The target is a putative Fis-like DNA-binding protein from a Porticoccaceae bacterium, possibly just one domain of it: MTADDIKVLDKKDINSYLTTPDYVPPAQQPTKDTQHSLRVSVADAMQRYFDDLDGQSTVNLYDLVLAEVEAPLLTAVMAYTRQNQSKASEILGLNRGTLRKKLKQYDLL

The starting design was an 86-residue minibinder: SIAAALEEMKAGVAEVEEPLAKKTFAKRLKEFQDRYAKLQAEAAKVSSGSGKRRLKRKKATLGLTASISLAVLQHYLEEQRRARNQ

The predicted pose of the binder on its target:
């Protein structure tokens, strides 16, 4: 139990709809367990974060959270392309300027 | 706890096989460890209410980023094991 009495059943969070009556789907996706686990981990971490803030304001939360995923993502794609930025930008769907800026941001150049 | 997450990350980094990934995760772990040590030192000497709230905010931020980083590392290692078992 955390602040706000958010139910263990995940009332309004991403997972709340996984337990609805018509939830029989498609556990056929090969990455579902991995995505579900990361999604749950992120949701749990956010609940703890807001509880720990104890009402304090926050800034740059979007970028703060994304950086933890982006850095390893960029690392993996750069390794896959053997440091070829053009191929990496194509794979990632980013223009080269954006990719280079992010690589500098995470000290991956 | 933050300490528990960092210990799990340390064990996980040791299991990373791809060198660039290992370096990236290890560097981030080092950054978390340094930040945690700074926060512990601040906690030993903070006395004002505003200082305590600022410290609480910094601890919350570190907990968030470390938890997400650990989750990403755990996912990475799970995929590494699957690739090895093929």
């Amino acid at each position: 139990m955390t602040a706000d009495d958010i139910k263990v059943l995940d009332k309004k969070d991403i997972n709340s709809y996984l337990t609805t009556p018509d939830y029989v789907p498609p556990a056929q996706q090969p990455t579902k367990d991995t995505q579900h686990s990361l999604r749950v981990s992120v949701a749990d971490a956010m609940q703890r974060y807001f509880d720990d803030l104890d009402g304090q304001s926050t800034v740059n939360l979007y970028d703060l959270v994304l950086a933890e995923v982006e850095a390893p993502l960029l690392t993996a794609v750069m390794a896959y392309t053997r440091q070829n930025q053009s191929k990496a930008s194509e794979i990632l769907g980013l223009n080269r300027g954006t990719l280079r800026k992010k690589l500098k941001q995470y000290d991956l150049l | 706890s933050i300490a528990a997450a960092l210990e799990e990350m340390k064990a996980g980094v040791a299991e990373v096989e791809e060198p660039l990934a290992k370096k990236t995760f290890a560097k981030r772990l080092k950054e978390f460890q340094d930040r945690y040590a700074k926060l512990q030192a601040e906690a030993a000497k903070v006395s004002s209410g505003s200082g305590k709230r600022r410290l609480k905010r910094k601890k919350a931020t570190l907990g968030l980023t470390a938890s997400i980083s650990l989750a990403v590392l755990q996912h990475y290692l799970e995929e590494q094991r699957r690739a090895r078992n093929q």

The site is mostly helical, with a nonpolar surface that includes the target's V42, A45, M46, Y49, V65 and P72, and charged residues such as R48, D54, E68 and D107. The binder's third helix lay along this surface, while its second reached the target's P72, T75 and D107. All structures and binding effects here are a model's predictions, not measurements.

Round 1 tried K59L in the binder's third helix, which was predicted to be harmless. Neither lysine nor leucine held a steady contact with the target. The binder shifted its pose, but the starting design remained the running best.

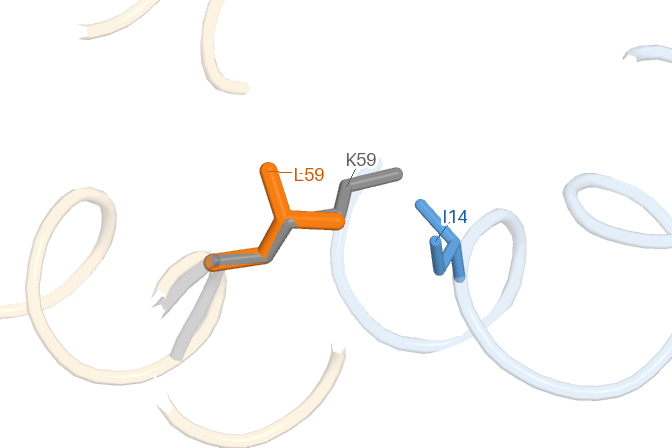
K59L near the target's I14, with the old binder laid onto the new pose, the old side chain gray, the new one orange and target residues blue. Here and below, any dashes link polar atoms that lie close in one sampled model; the text goes by what most predictions agree on, which may be fewer bonds.

Round 2 paired L64H with A71L, and the result was far less likely to bind, by the model. The binder's L64 had nestled against the target's A45, M46 and Y49, while A71 only grazed L38 and S41. The variant had no reliable pose. Polar histidine may suit that greasy patch badly, or leucine may crowd position 71.

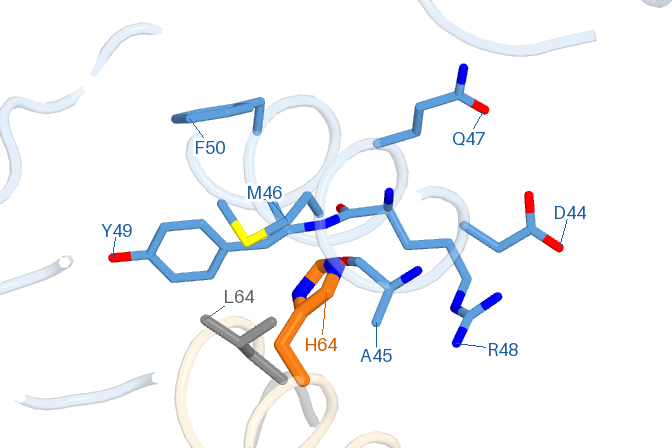
L64H laid onto the earlier design's pose, beside the target's A45, M46 and Y49.

In round 3, R53K and K56R together left predicted binding about level. Position 53 went from brushing the target's Q56 to forming a backbone hydrogen bond with it. Arginine at 56 kept the salt bridge to the target's D54 and added a hydrogen bond to the D52 backbone. Both swaps preserved positive charge, and neither was kept.

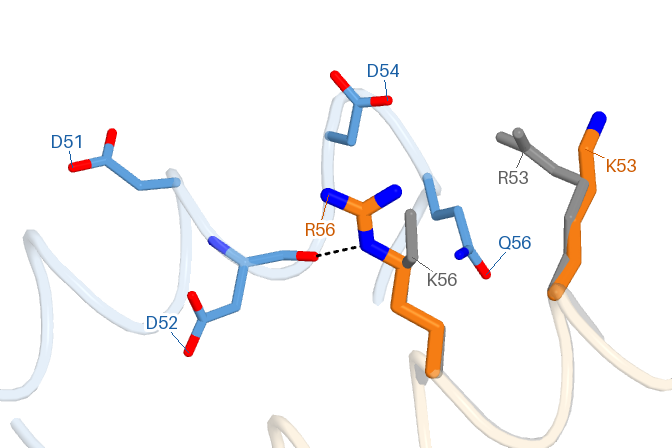
R53K and K56R with the target's D52, D54 and Q56.

Round 4 took K56R alone, and it was predicted to be harmless. The arginine again reached the target's D52 backbone but now simply rested against D54, while the binder's R57 gained a hydrogen bond to Q56. These extra bonds brought no clear advantage.

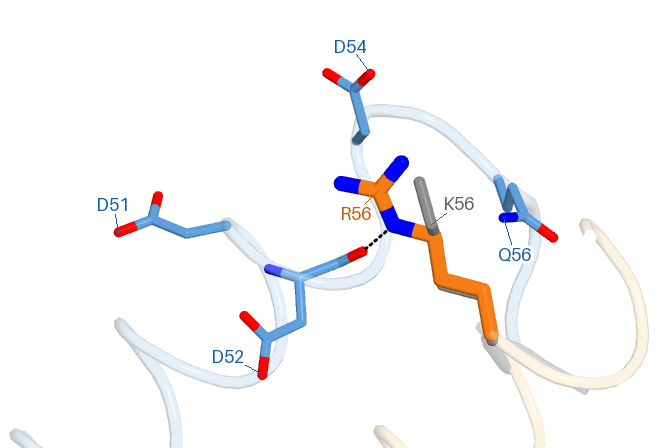
K56R with the target's D51, D52, D54 and Q56.

Round 5 combined E18K and R57G, giving a much poorer predicted binder. Position 18, in a binder loop, lost its faint touch on the target's A79. Position 57 stopped packing against the target's L53 and merely skimmed Q56. Glycine removes a side chain and tends to loosen helices, but the charge reversal at 18 could also be responsible.

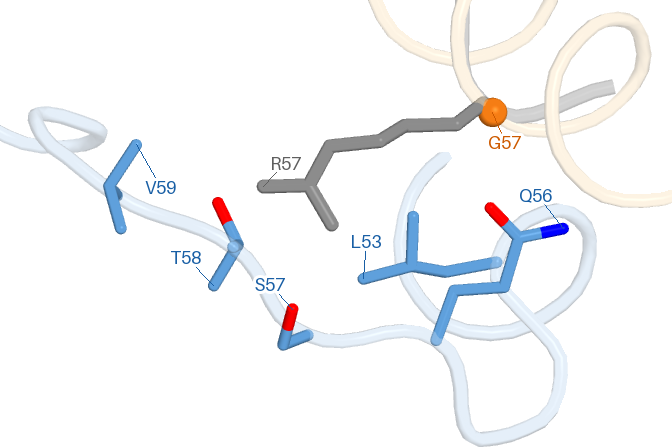
R57G near the target's L53, Q56 and S57.

Round 6 brought V72T and H75T, a pair predicted to be helpful, and this became the running best. The binder's V72 had packed against the target's L38 and P72; the similarly shaped but more polar threonine kept only P72. Position 75 traded a light touch on the target's T34 for one on L38, and the binder's L20 lost contact with the target's T75. These contacts do not explain the gain.

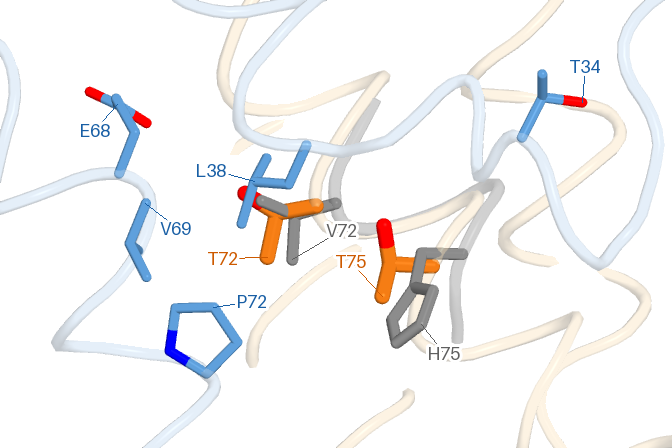
V72T and H75T with the target's T34, L38 and P72.

With A60Q and I68L in round 7, the design was less likely to bind, by the model. The binder's A60 had sat against the target's Y49, D52 and L53. Glutamine added a hydrogen bond to the D52 backbone but lost L53, and the binder's R53 and R57 lost contacts nearby. Leucine at 68 kept isoleucine's target partners, V42, V65 and E68. Extra bulk at 60 may have hurt, though a subtler misfit at 68 is possible.

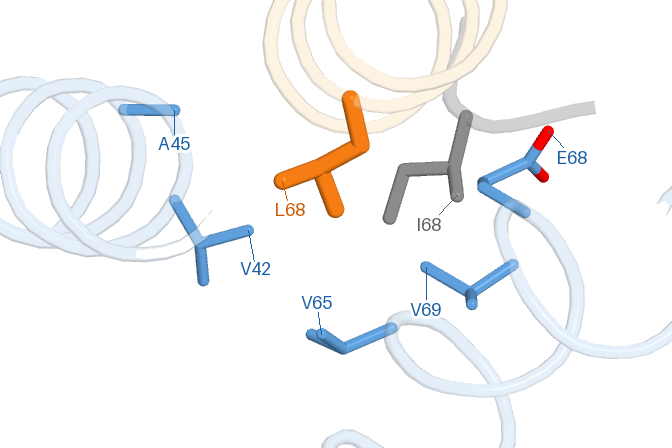
I68L among the target's V42, V65 and E68.

Round 8, K27H with S67T, produced a poorer predicted binder. Histidine, shorter and mostly uncharged, gave up the lysine's salt bridge to the target's D107. Threonine leaned on the target's A45 in place of serine's hydrogen bond to R48. The pose moved, and either lost polar link could account for the decline.

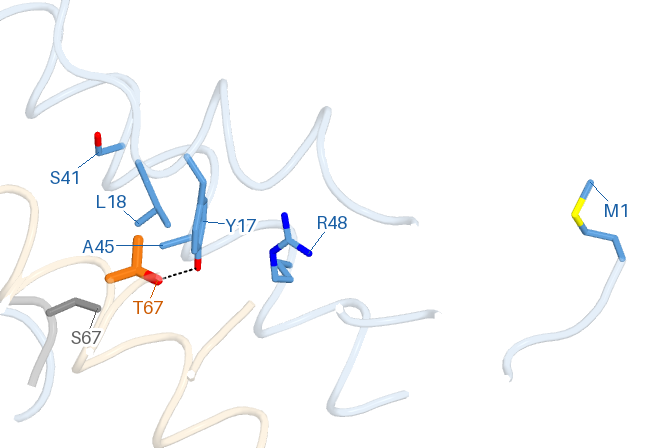
S67T near the target's S41, A45 and R48.

Round 9's F25L and S67M were together predicted to be very harmful. The binder's F25 had lain against the target's P72, a favorable ring-on-ring pairing, whereas leucine found no steady partner. Methionine packed against the target's A45 and R48 without serine's hydrogen bond. The binder's T24, K27 and I68 also lost contacts, suggesting a disturbance across both helices.

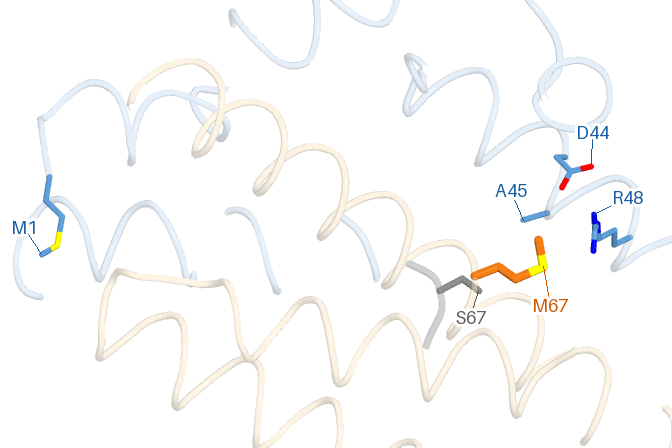
S67M beside the target's D44, A45 and R48.

Round 10 made the single mutation A21M in the second helix, and the model judged it more likely to bind. Alanine had scarcely reached the target's T75, but methionine packed against P72, T75 and A76, and the binder's S69 picked up contact with the target's E68. The long, flexible, nonpolar side chain probably filled space that alanine left empty. It joined the two threonines in the running best.

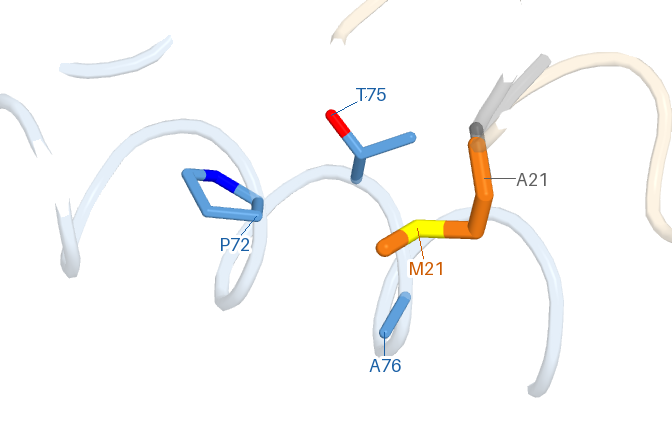
A21M with the target's P72, T75 and A76.

In round 11, K27E alone made a far poorer predicted binder. The salt bridge to the target's D107 vanished and the pose shifted. The binder's M21 and F25 came off the target's P72, and T24 lost its hydrogen bond to the target's T75. New contacts from the binder's Y36 and L73 did not compensate. Repulsion between glutamate and aspartate plausibly displaced the second helix.

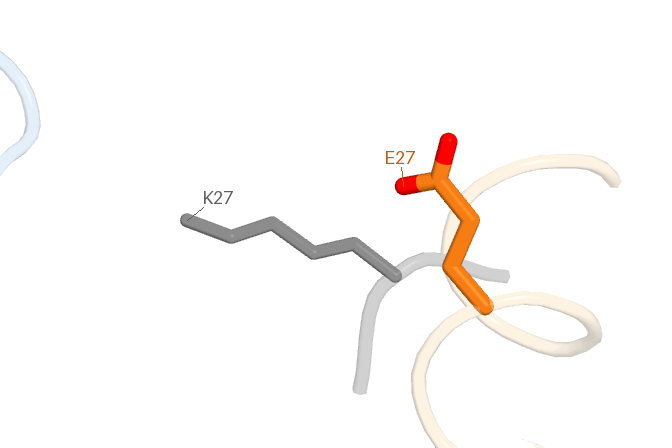
K27E with the old binder laid onto the new pose, where no target residue is close enough to be drawn.

Round 12 tested T72S, which was predicted to be harmless. Lacking threonine's methyl group, serine gave up packing on the target's P72 and hydrogen-bonded to its E68 backbone. One contact may have offset the other, and threonine stayed.

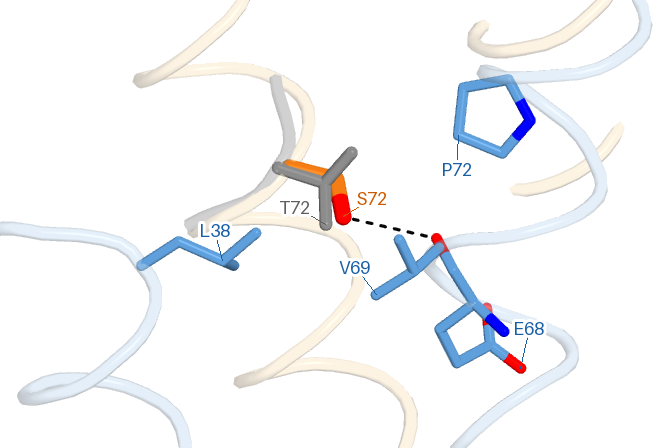
T72S with the target's L38, E68, V69 and P72.

Round 13 paired K27R with R54M and was about as likely to bind, by the model. Arginine preserved the salt bridge to the target's D107 and added hydrogen bonds to the Y106 and D107 backbones. The binder's position 54 had no lasting contact before or after. Neither was kept, but alongside the histidine and glutamate results, this suggests that positive charge is what matters at 27.

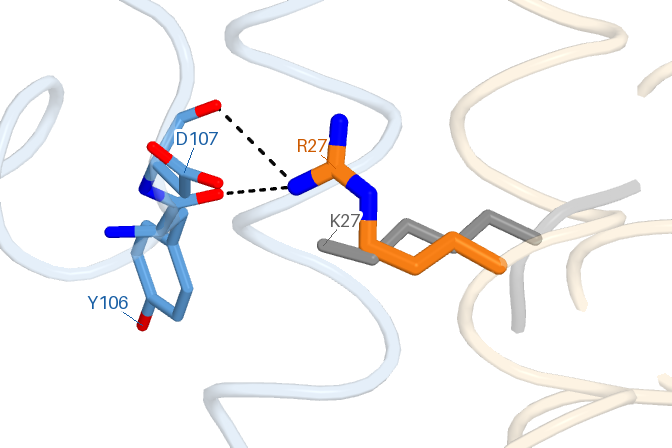
K27R with the target's Y106 and D107.

Round 14 added A11K and K56R, with no real change in predicted binding. Position 11, in the first helix, never engaged the target steadily. Arginine at 56 again bonded to the target's D52 backbone, this time without the D54 salt bridge, so that bridge looks replaceable.

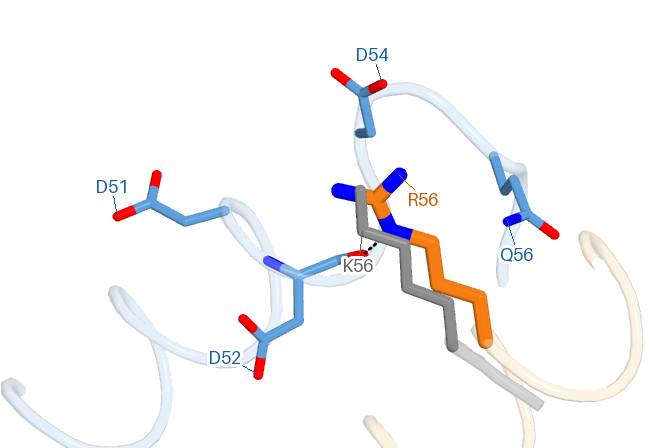
K56R near the target's D52, D54 and Q56.

In round 15, E78D was predicted to be harmless. The glutamate, late in the third helix, had no stable partner, and aspartate only grazed the target's H36. The same charge on a shorter side chain seemed to matter little at this fringe.

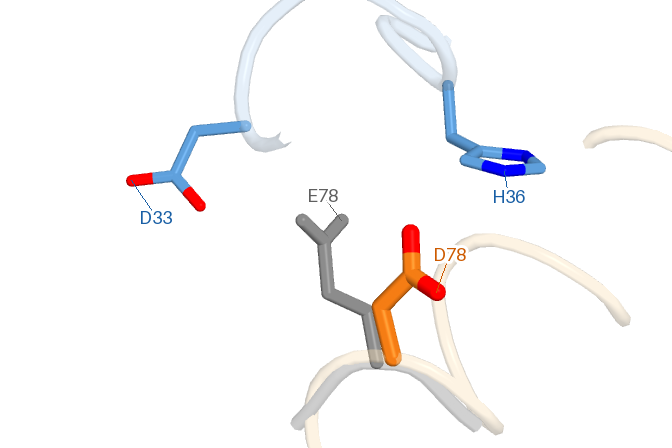
E78D near the target's D33 and H36.

Round 16 joined E18L to R28H, and the design became far less likely to bind, by the model. Position 18 kept its faint contact with the target's A79. Histidine at 28 lost arginine's salt bridge to the target's E68, only brushing E68, A71 and P72, and the binder's S69 also let go of E68. The missing bridge is a natural suspect, but E18 was replaced in round 5's large drop too, so it may matter as well.

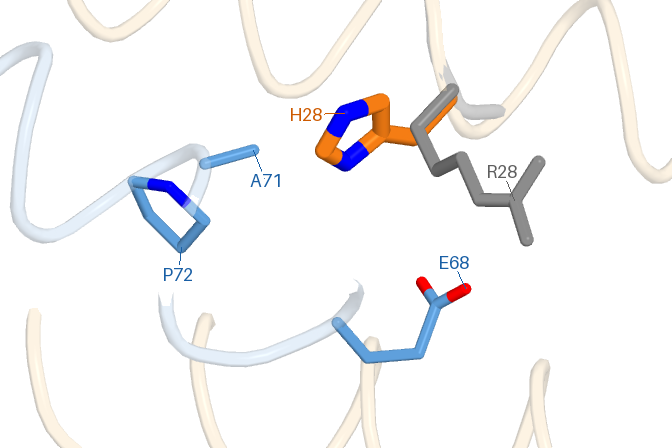
R28H with the target's E68, A71 and P72.

Round 17 tried R57Q with R81T, a pair predicted to be harmless. Glutamine retained the packing on the target's L53 and hydrogen-bonded to the S57 backbone, while position 81 remained free of steady contacts. The binder's R53 lost its bond to the target's Q56, and K56 its bridge to D54, at no evident net cost. Position 57 apparently does not need a charge.

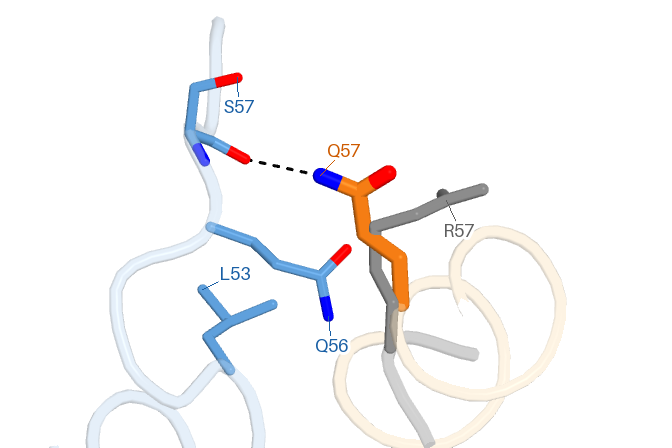
R57Q with the target's L53, Q56 and S57.

The best design overall came from round 10 and carried A21M, V72T and H75T. It was a far better predicted binder than the start, with a confidently modelled interface: SIAAALEEMKAGVAEVEEPLMKKTFAKRLKEFQDRYAKLQAEAAKVSSGSGKRRLKRKKATLGLTASISLATLQTYLEEQRRARNQ

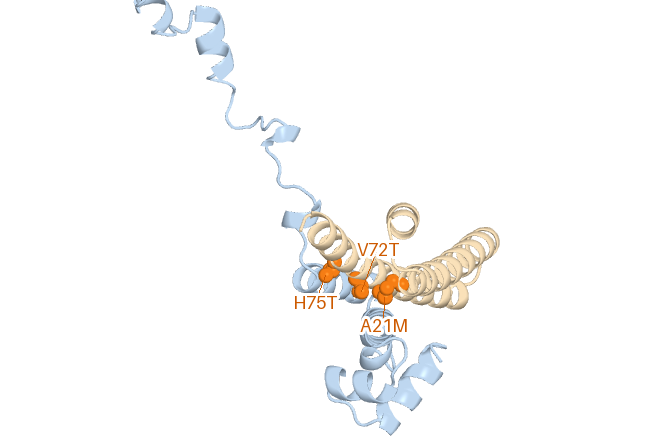
The final complex, with the target pale blue, the binder pale orange and the side chains that differ from the start as orange spheres.

For this target, the predictions favor a nonpolar core on the binder's third helix, with L64 against the target's A45, M46 and Y49, and I68 against V42 and V65. On the second helix, they favor methionine at 21 and an aromatic ring at 25, both over the target's P72, with T24 hydrogen-bonding to the target's T75. Lysine or arginine at 27 should face the target's D107, and arginine at 28 its E68.

Small residues appear to suit binder positions 60 and 67, with serine at 67 bonding to the target's R48. Threonine or serine serves at 72, threonine at 75, and arginine or glutamine at 57. The clearest thing to avoid is a negative charge at 27. Histidine at 27, 28 or 64, glycine at 57, leucine at 25, 68 or 71, more bulk at 60 or 67 and replacing E18 all call for caution, though each was tested only as part of a pair. Extra hydrogen bonds around the target's D52 to S57 stretch brought no predicted gain, whereas fuller packing over its P72, T75 and A76 did.